# Reshaping a nanobody's interface with a monooxygenase

The target is a monooxygenase from Alphaproteobacteria: MILKIYLIKLVLAYLVKNLLRGGSKLFVVIVKFKIPDDLNSNDIKKKFQETAPMYQETTGLIRKNYLLNKDKNIAGGVYIFDNSKNAHVWFDQSRIKWLTERYSEPEVSYFYSPVEVNNSDNKINIS

The starting nanobody, numbered sequentially along its chain, is: QWQLVESGGGLVQAGGSLRLSCTASGFIFSKATLGWYRQTAGNEREWVAFIFTDDSTVYADSVKGRFTISRDNAKNTVYLQMNSLKPEDTAVYYCAAYSVDEQRESWGQGTPVTVSS

Here is the predicted structure of the unmutated complex.
């Protein structure tokens, strides 16, 4: 039973990939930074909200979630881009400098996303 | 009522300069994020520059090094200095304001800019 379920999922993933032939390879960027000592939770939320309109216009950005971990005093963002080129165009040296000055020096991690599960449209995407 | 009025658009030759102004009323100007957008015929509106409440600025790649956004809080005015203009910069330019505290955004009516080759 478990093996048959696994095989069905593998076949479905293969079929989805063929239906999405020519689609872009998703690229994920994770940004983390310490919250500056002079900013409280309301301050960081306001600074996040101020930048939201800019991200609505960021080329290739499919989705962004702002991140806040108050217990560890860490904030950041998760960015889903349509490809690695658009992600690296956005995250250039000037962008990193701007993040550093606005918040603090960020840790930036880059990942391609070979498998996406999207339950809002009931899709599994393989690239 | 929030009002944004653009001015300073017009016809200019390639390599020239133009300064757009946007005068605002009806909100606390210093607590708003201000931006410039542009739209060419048949295309979606695109961002050009933002200036945040901490006065930090960001620019679209296509205008970096040529355009400068600034504001004068005493005059409730945001500016876009456009240098080294190219025919590709031809568009209707819109001023926009966004306030987190009021959870509101507003747009001007736009000012057309034509850059002749």
């Amino acid at each position: 039973m478990i093996l048959k379920i696994y095989l069905i999922k593998l076949v479905l993933a293969y079929l989805v990939k063929n239906l999405l032939r020519g689609g872009s390879k998703l690229f994920v960027v994770i940004v983390k930074f310490k919250i500056p000592d002079d900013l409280n939770s309301n301050d960081i939320k306001k600074k996040f909200q101020e930048t939201a309109p800019m991200y609505q216009e960021t080329t290739g950005l499919i989705r962004k979630n702002y991140l806040l971990n108050k217990d560890k005093n860490i904030a950041g963002g998760v960015y889903i881009f349509d490809n690695s080129k658009n992600a690296h165009v956005w995250f250039d040296q000037s962008r990193i400098k701007w993040l550093t000055e606005r918040y603090s020096e960020p840790e930036v991690s880059y990942f391609y996303s070979p498998v996406e599960v999207n339950n809002s449209d009931n899709k599994i995407n393989i690239s | 009522q929030w009002q944004l009025v653009e001015s300073g658009g017009g016809l200019v030759q390639a390599g020239g300069s133009l300064r757009l102004s946007c005068t605002a009323s009806g909100f606390i100007f210093s607590k708003a994020t201000l931006g410039w957008y542009r739209q060419t015929a048949g295309n979606e509106r695109e961002w050009v520059a933002f200036i945040f409440t901490d006065d930090s600025t960001v620019y679209a790649d296509s205008v970096k090094g040529r355009f400068t956004i600034s504001r004068d809080n005493a005059k409730n005015t945001v500016y876009l200095q456009m240098n080294s203009l190219k025919p590709e910069d031809t568009a209707v330019y819109y001023c926009a304001a966004y306030s987190v505290d009021e959870q509101r955004e507003s747009w001007g009516q736009g000012t057309p800019v034509t850059v002749s080759s």

All structures and changes in binding are computed predictions, and none has been checked by measurement.

## CDR2 and CDR3 against the target's helices

The first trial is p.Val58Phe in CDR2, where the binder's valine rests against target Met54 and Trp98. The variant is predicted to bind far worse than the starting design. It yields no reliable model of the complex, so we can only infer that the ring is too bulky here.

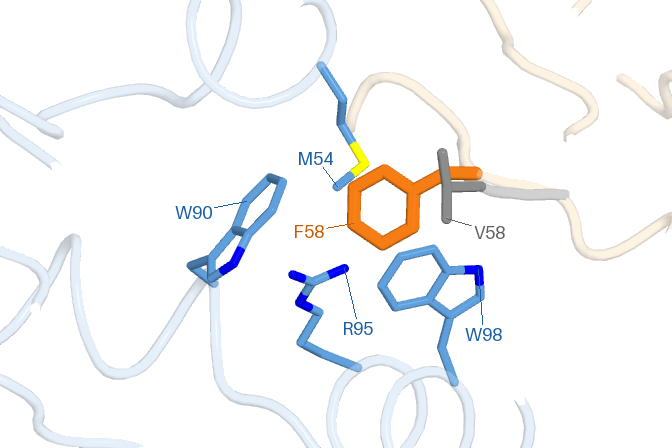
The p.Val58Phe site, with the old side chain in gray, the new one in orange, and target Met54, Trp90, Arg95 and Trp98 in blue. Dashes in these pictures mark polar contacts in a single prediction; the description keeps to bonds found in a majority of the models.

Next is p.Gln103Asn + p.Glu105Lys in CDR3. The binder's Gln103 grazes target Gln49, and its Glu105 has no lasting partner. The variant is modelled as a better binder and becomes the best design so far. Asn103 makes no stable contact, but Lys105 hydrogen-bonds to target Gln56. Binder Thr33 gains a hydrogen bond to the backbone of target Glu50, while binder Ser56 loses its bond to target Trp98. Reversing the charge near target Glu57 plausibly helps, though neither replacement is tested alone.

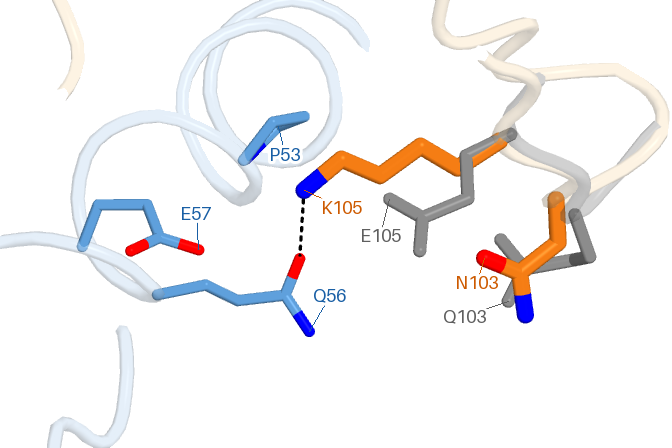
The p.Gln103Asn + p.Glu105Lys sites beside target Pro53, Gln56 and Glu57, with the old binder laid onto the new pose.

In p.Phe52Leu + p.Val100Trp, the CDR2 phenylalanine starts out against target Glu50, Thr51 and Trp98, and the CDR3 valine against target Gln49 and Glu50. The pair makes predicted binding much weaker and is dropped. No dependable pose emerges; losing one ring, crowding in another, or both could be responsible.

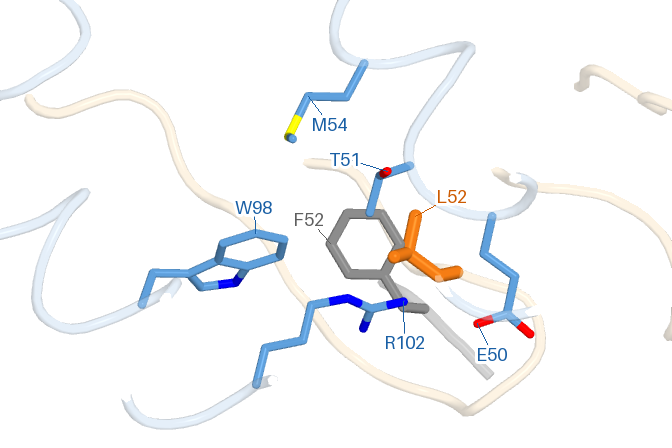
The p.Phe52Leu site among target Glu50, Thr51, Met54, Trp98 and Arg102.

With p.Thr33His + p.Asp54Tyr, the binder exchanges the CDR1 threonine bonded to target Glu50 and a CDR2 aspartate salt-bridged to target Lys47 and Arg102. The complex is expected to form far less readily, so both original residues stay. Its geometry is uncertain, but either ring might disrupt the close fit of a small polar group.

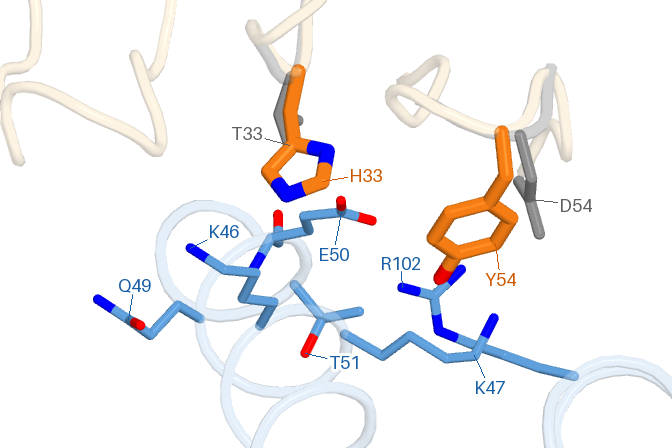
The p.Thr33His + p.Asp54Tyr variant laid onto the earlier pose, near target Lys47, Glu50 and Arg102.

Then comes p.Val58Leu + p.Asp101Glu. The valine touches target Met54 and Trp98, while the CDR3 aspartate now has no regular partner. Predicted affinity comes out lower, and the pair is set aside. Binder Leu58 keeps the valine's neighbours and adds target Arg95, so its contacts do not explain the loss. Leucine's shape may fit less well, or the longer acid may carry a cost.

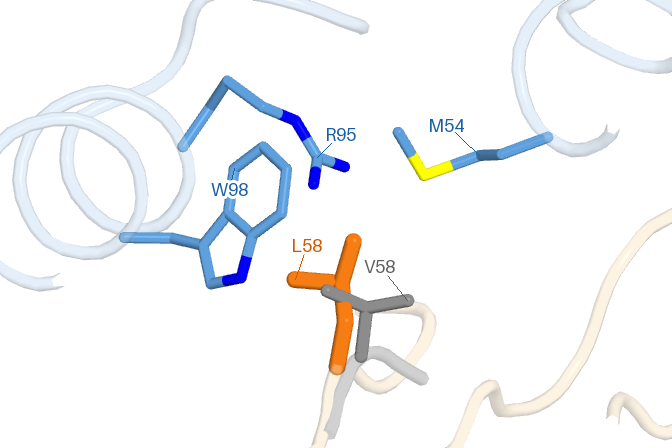
The p.Val58Leu site with target Met54, Arg95 and Trp98.

## Around the target's Glu50 and Met54

Now p.Thr33His is tried alone, replacing the threonine bonded to the backbone of target Glu50. In the prediction, this binder falls far short of the best design so far. There is no trustworthy pose, but histidine is sufficient to do the damage, probably because it needs too much room beside the helix.

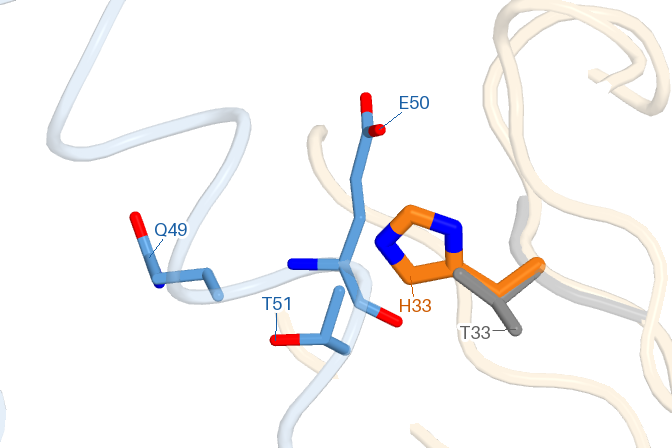
The p.Thr33His variant laid onto the earlier pose, beside target Gln49, Glu50 and Thr51.

The pair p.Phe52Lys + p.Asp54Asn changes the ring lying against target Glu50, Thr51 and Trp98, and the acid paired with target Lys47 and Arg102. The variant is computed to be a far worse binder and is discarded. It cannot be placed reliably; a likely problem is that it removes aromatic surface while making the loop more positive beside basic target residues.

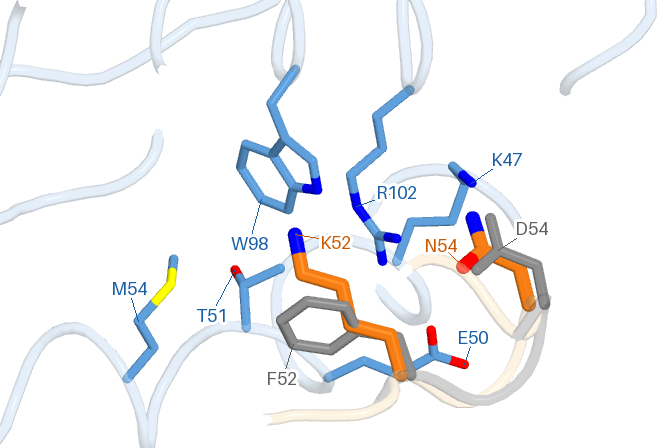
The p.Phe52Lys + p.Asp54Asn variant laid onto the earlier pose, near target Lys47, Glu50, Trp98 and Arg102.

In p.Phe52Ser + p.Val100Ile, the same ring is replaced along with the valine beside target Gln49 and Glu50. This weakens modelled binding, and neither is kept. Binder Ser52 only brushes target Glu50, and binder Ile100 retains just target Gln49. The binder's Phe50 now meets target Glu50 and Thr51, perhaps partly filling the gap that serine leaves.

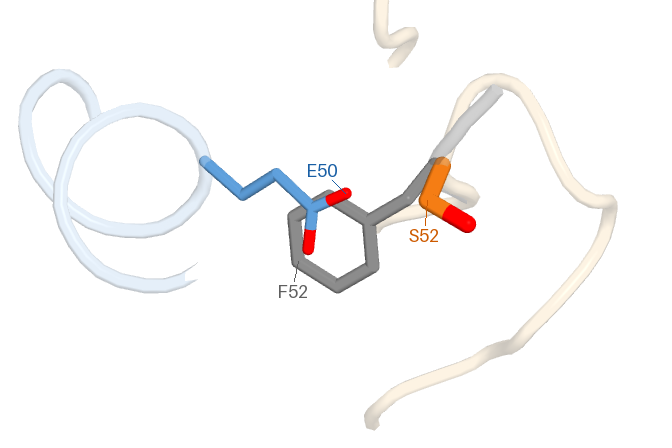
The p.Phe52Ser site beside target Glu50, with the old binder laid onto the new pose.

Also in CDR2 is p.Phe50Ile + p.Ser56Thr. This phenylalanine leans on target Pro53 and Met54, and the serine just reaches target Arg102. The complex is predicted to form more readily, making this the best design so far. Binder Ile50 keeps target Met54, and the threonine remains peripheral. Binder Trp47, Tyr98 and Lys105 pick up target Arg95, Gln49 and Pro53 respectively, although binder Thr33 loses its hydrogen bond and binder Asp54 its bridge to target Lys47. A smaller residue at 50 may let the surfaces resettle, but the credit belongs to the pair.

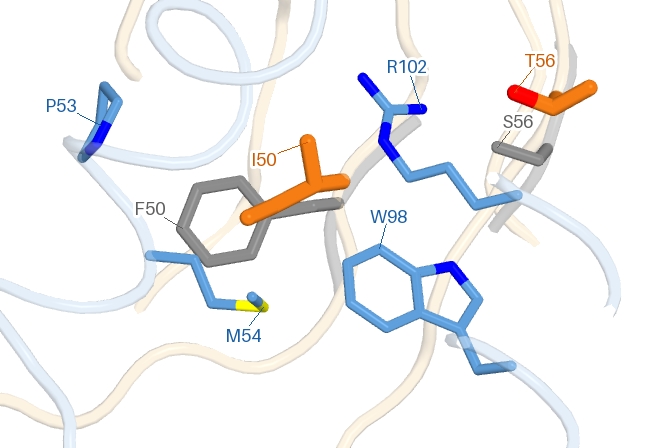
The p.Phe50Ile + p.Ser56Thr sites with target Pro53, Met54, Trp98 and Arg102.

Two binder rings change in p.Phe52Tyr + p.Tyr98Ile. The phenylalanine now contacts target Glu50, Thr51, Trp98 and Arg102, and the CDR3 tyrosine covers target Gln49, Glu50 and Pro53. Computed affinity ends up much lower, so both stay as they were. Without a credible pose, we cannot tell whether the cause is an awkwardly buried hydroxyl or the loss of a broad contact in CDR3.

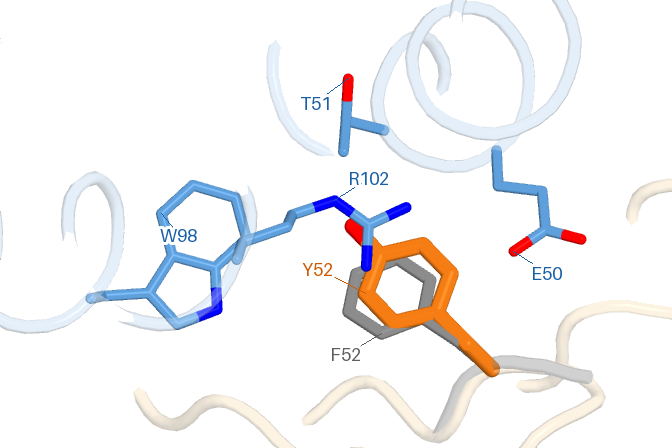
The p.Phe52Tyr site laid onto the earlier pose, among target Glu50, Thr51, Trp98 and Arg102.

## The patch beside the target's Trp98

The next trial is p.Leu34Met + p.Val58Asn. The CDR1 leucine makes no persistent target contact, and the valine now touches only target Trp98. This binder is predicted to underperform the best design so far. Its Met34 stays out of the interface, while its Asn58 meets target Met54 and Trp98 and hydrogen-bonds to target Arg95. That bond may not repay the cost of burying an amide, though the methionine could also matter.

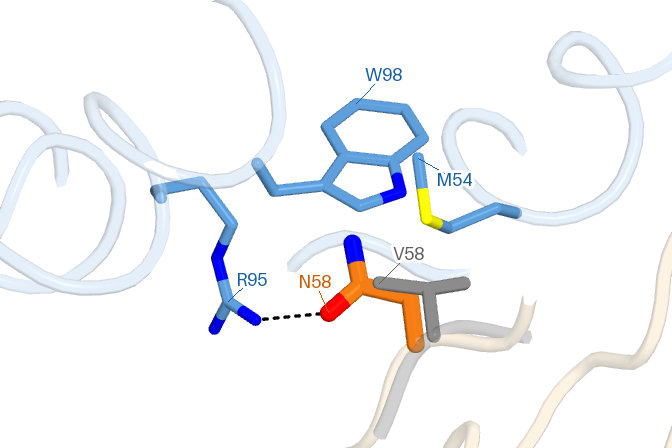
The p.Val58Asn site with target Met54, Arg95 and Trp98.

With p.Val58Arg, only the valine against target Trp98 changes. The variant is modelled as a much poorer binder and is dropped. The arginine still touches that tryptophan and hydrogen-bonds to target Ser94, but it brings positive charge close to target Arg95. Binder Trp47 also loses contact with target Glu57 and Arg95. Repulsion and disturbed packing probably outweigh the new bonds.

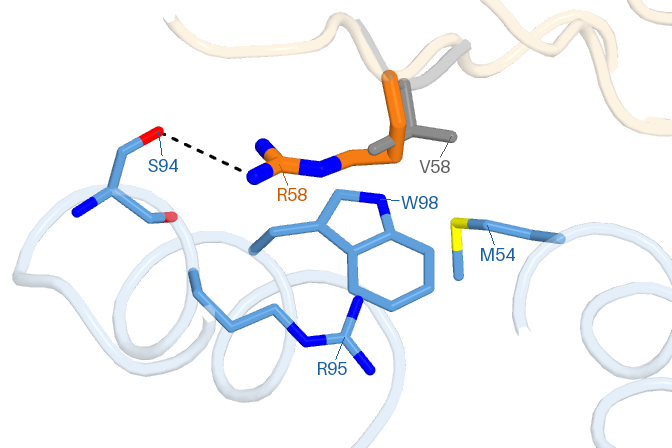
The p.Val58Arg site with target Met54, Ser94, Arg95 and Trp98.

The same valine beside target Trp98 is replaced in p.Val58Ile. This strengthens predicted binding and is carried forward. Binder Ile58 spans target Met54, Arg95 and Trp98, and that arginine gains a hydrogen bond from the backbone of binder Tyr59 and a salt bridge with binder Asp61. Isoleucine seems to suit the patch because it adds a little nonpolar bulk while keeping valine's beta branch, which leucine, phenylalanine, asparagine and arginine all lack.

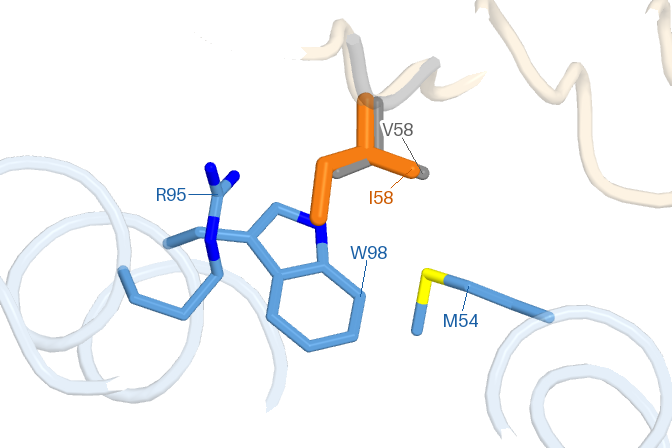
The p.Val58Ile site with target Met54, Arg95 and Trp98.

Nearby, p.Ile50Trp + p.Phe52Trp replaces the isoleucine on target Met54 and the ring among target Glu50, Thr51, Trp98 and Arg102. The complex is expected to form much less readily, and the pair is rejected. Both tryptophans find partners, and binder Trp52 even hydrogen-bonds to the backbone of target Glu50. However, the binder's framework residues Arg45 and Trp47 let go of target Glu57, breaking a salt bridge. Added bulk in the centre may lever that edge away.

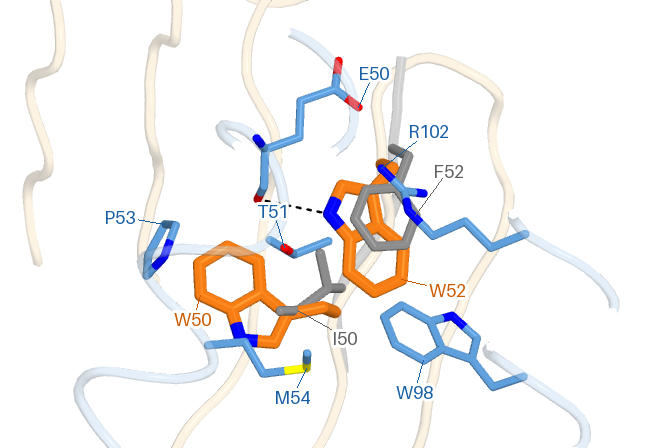
The p.Ile50Trp + p.Phe52Trp sites with target Glu50, Thr51, Pro53, Met54, Trp98 and Arg102.

## CDR3 along the target's Gln49

In p.Thr56Asp + p.Val100Lys, the threonine lightly touches target Arg102, and the valine sits against target Lys46, Gln49 and Glu50. The pair leaves predicted affinity far lower and is not retained. No convincing pose is found. The new lysine might be repelled by target Lys46, but the aspartate's part is unknown.

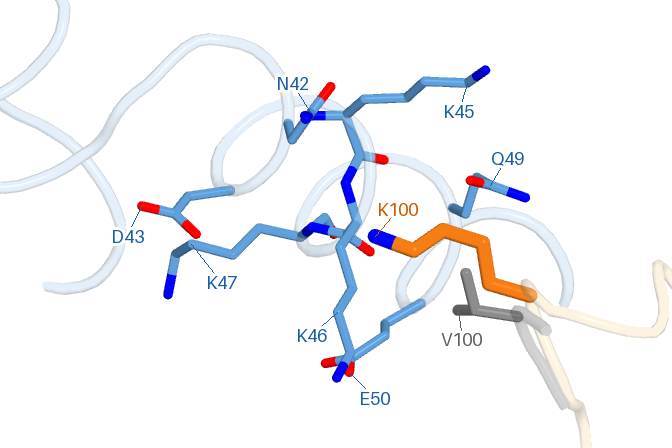
The p.Val100Lys site laid onto the earlier pose, near target Lys45, Lys46, Lys47, Gln49 and Glu50.

For p.Ile58Tyr + p.Tyr98Gln, the isoleucine starts against target Met54, Arg95 and Trp98. The CDR3 tyrosine lies over target Gln49, Glu50 and Pro53, hydrogen-bonding to the glutamine. This binder is computed to trail the best design so far by a wide margin. Its placement is unresolved, but the result echoes the earlier ring at binder position 58, and losing the CDR3 ring may add to the cost.

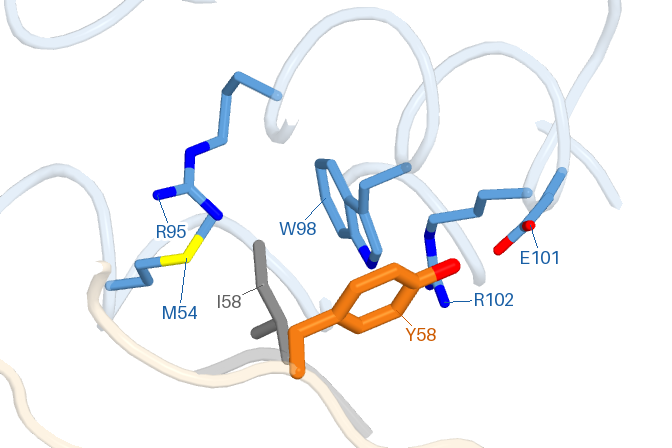
The p.Ile58Tyr site laid onto the earlier pose, near target Met54, Arg95, Trp98 and Arg102.

The single replacement p.Tyr98Met changes that same tyrosine over target Gln49, Glu50 and Pro53. The variant is predicted to be a worse binder, so tyrosine stays. Methionine keeps target Glu50 and Pro53 but loses Gln49, and binder Arg45 loses its bridge to target Glu57. New CDR2 contacts apparently cannot make up for this, which suggests that tyrosine's reach and hydroxyl matter.

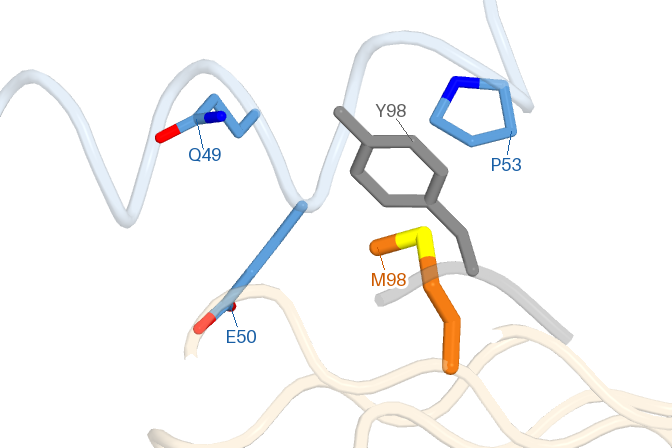
The p.Tyr98Met site with target Gln49, Glu50 and Pro53.

## The whole interface

The best design overall carries p.Phe50Ile + p.Ser56Thr + p.Val58Ile + p.Gln103Asn + p.Glu105Lys. It is predicted to bind far better than the start, with moderate confidence in the modelled interface.

Its sequence is: QWQLVESGGGLVQAGGSLRLSCTASGFIFSKATLGWYRQTAGNEREWVAIIFTDDTTIYADSVKGRFTISRDNAKNTVYLQMNSLKPEDTAVYYCAAYSVDENRKSWGQGTPVTVSS

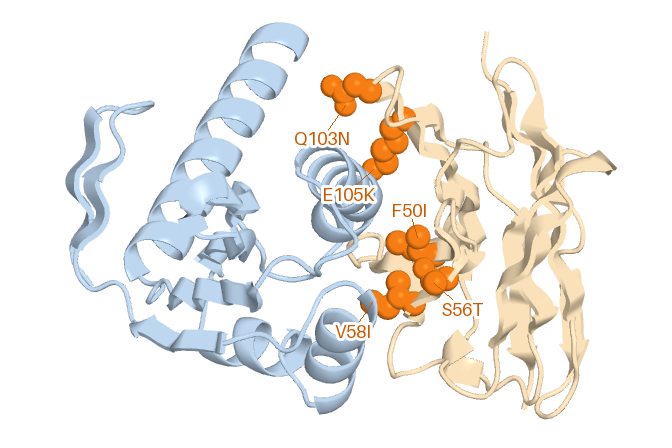
The final complex, with the target in pale blue, the binder in pale orange and side chains that differ from the start as orange spheres.

The predictions favor compact, branched nonpolar residues against the target's Met54 and Trp98 patch. The clearest case is isoleucine at binder position 58; isoleucine at 50 is supported only together with Thr56. They also favor tyrosine at binder position 98, over target Gln49, Glu50 and Pro53, and keeping the small Thr33. Binder Phe52 and Val100 look worth preserving, although each is changed only in pairs. Around target Gln56 and Glu57, the favored design offers positive charge from Arg45 and Lys105, backed by the framework rings of Tyr37, Trp47 and Trp107.

On the binder, the predictions disfavor histidine at 33, aromatic or polar residues at 58, especially positive charge beside target Arg95, and paired tryptophans at 50 and 52. A new hydrogen bond appears to be a poor trade when it comes with like charges side by side or the loss of framework contacts with target Glu57.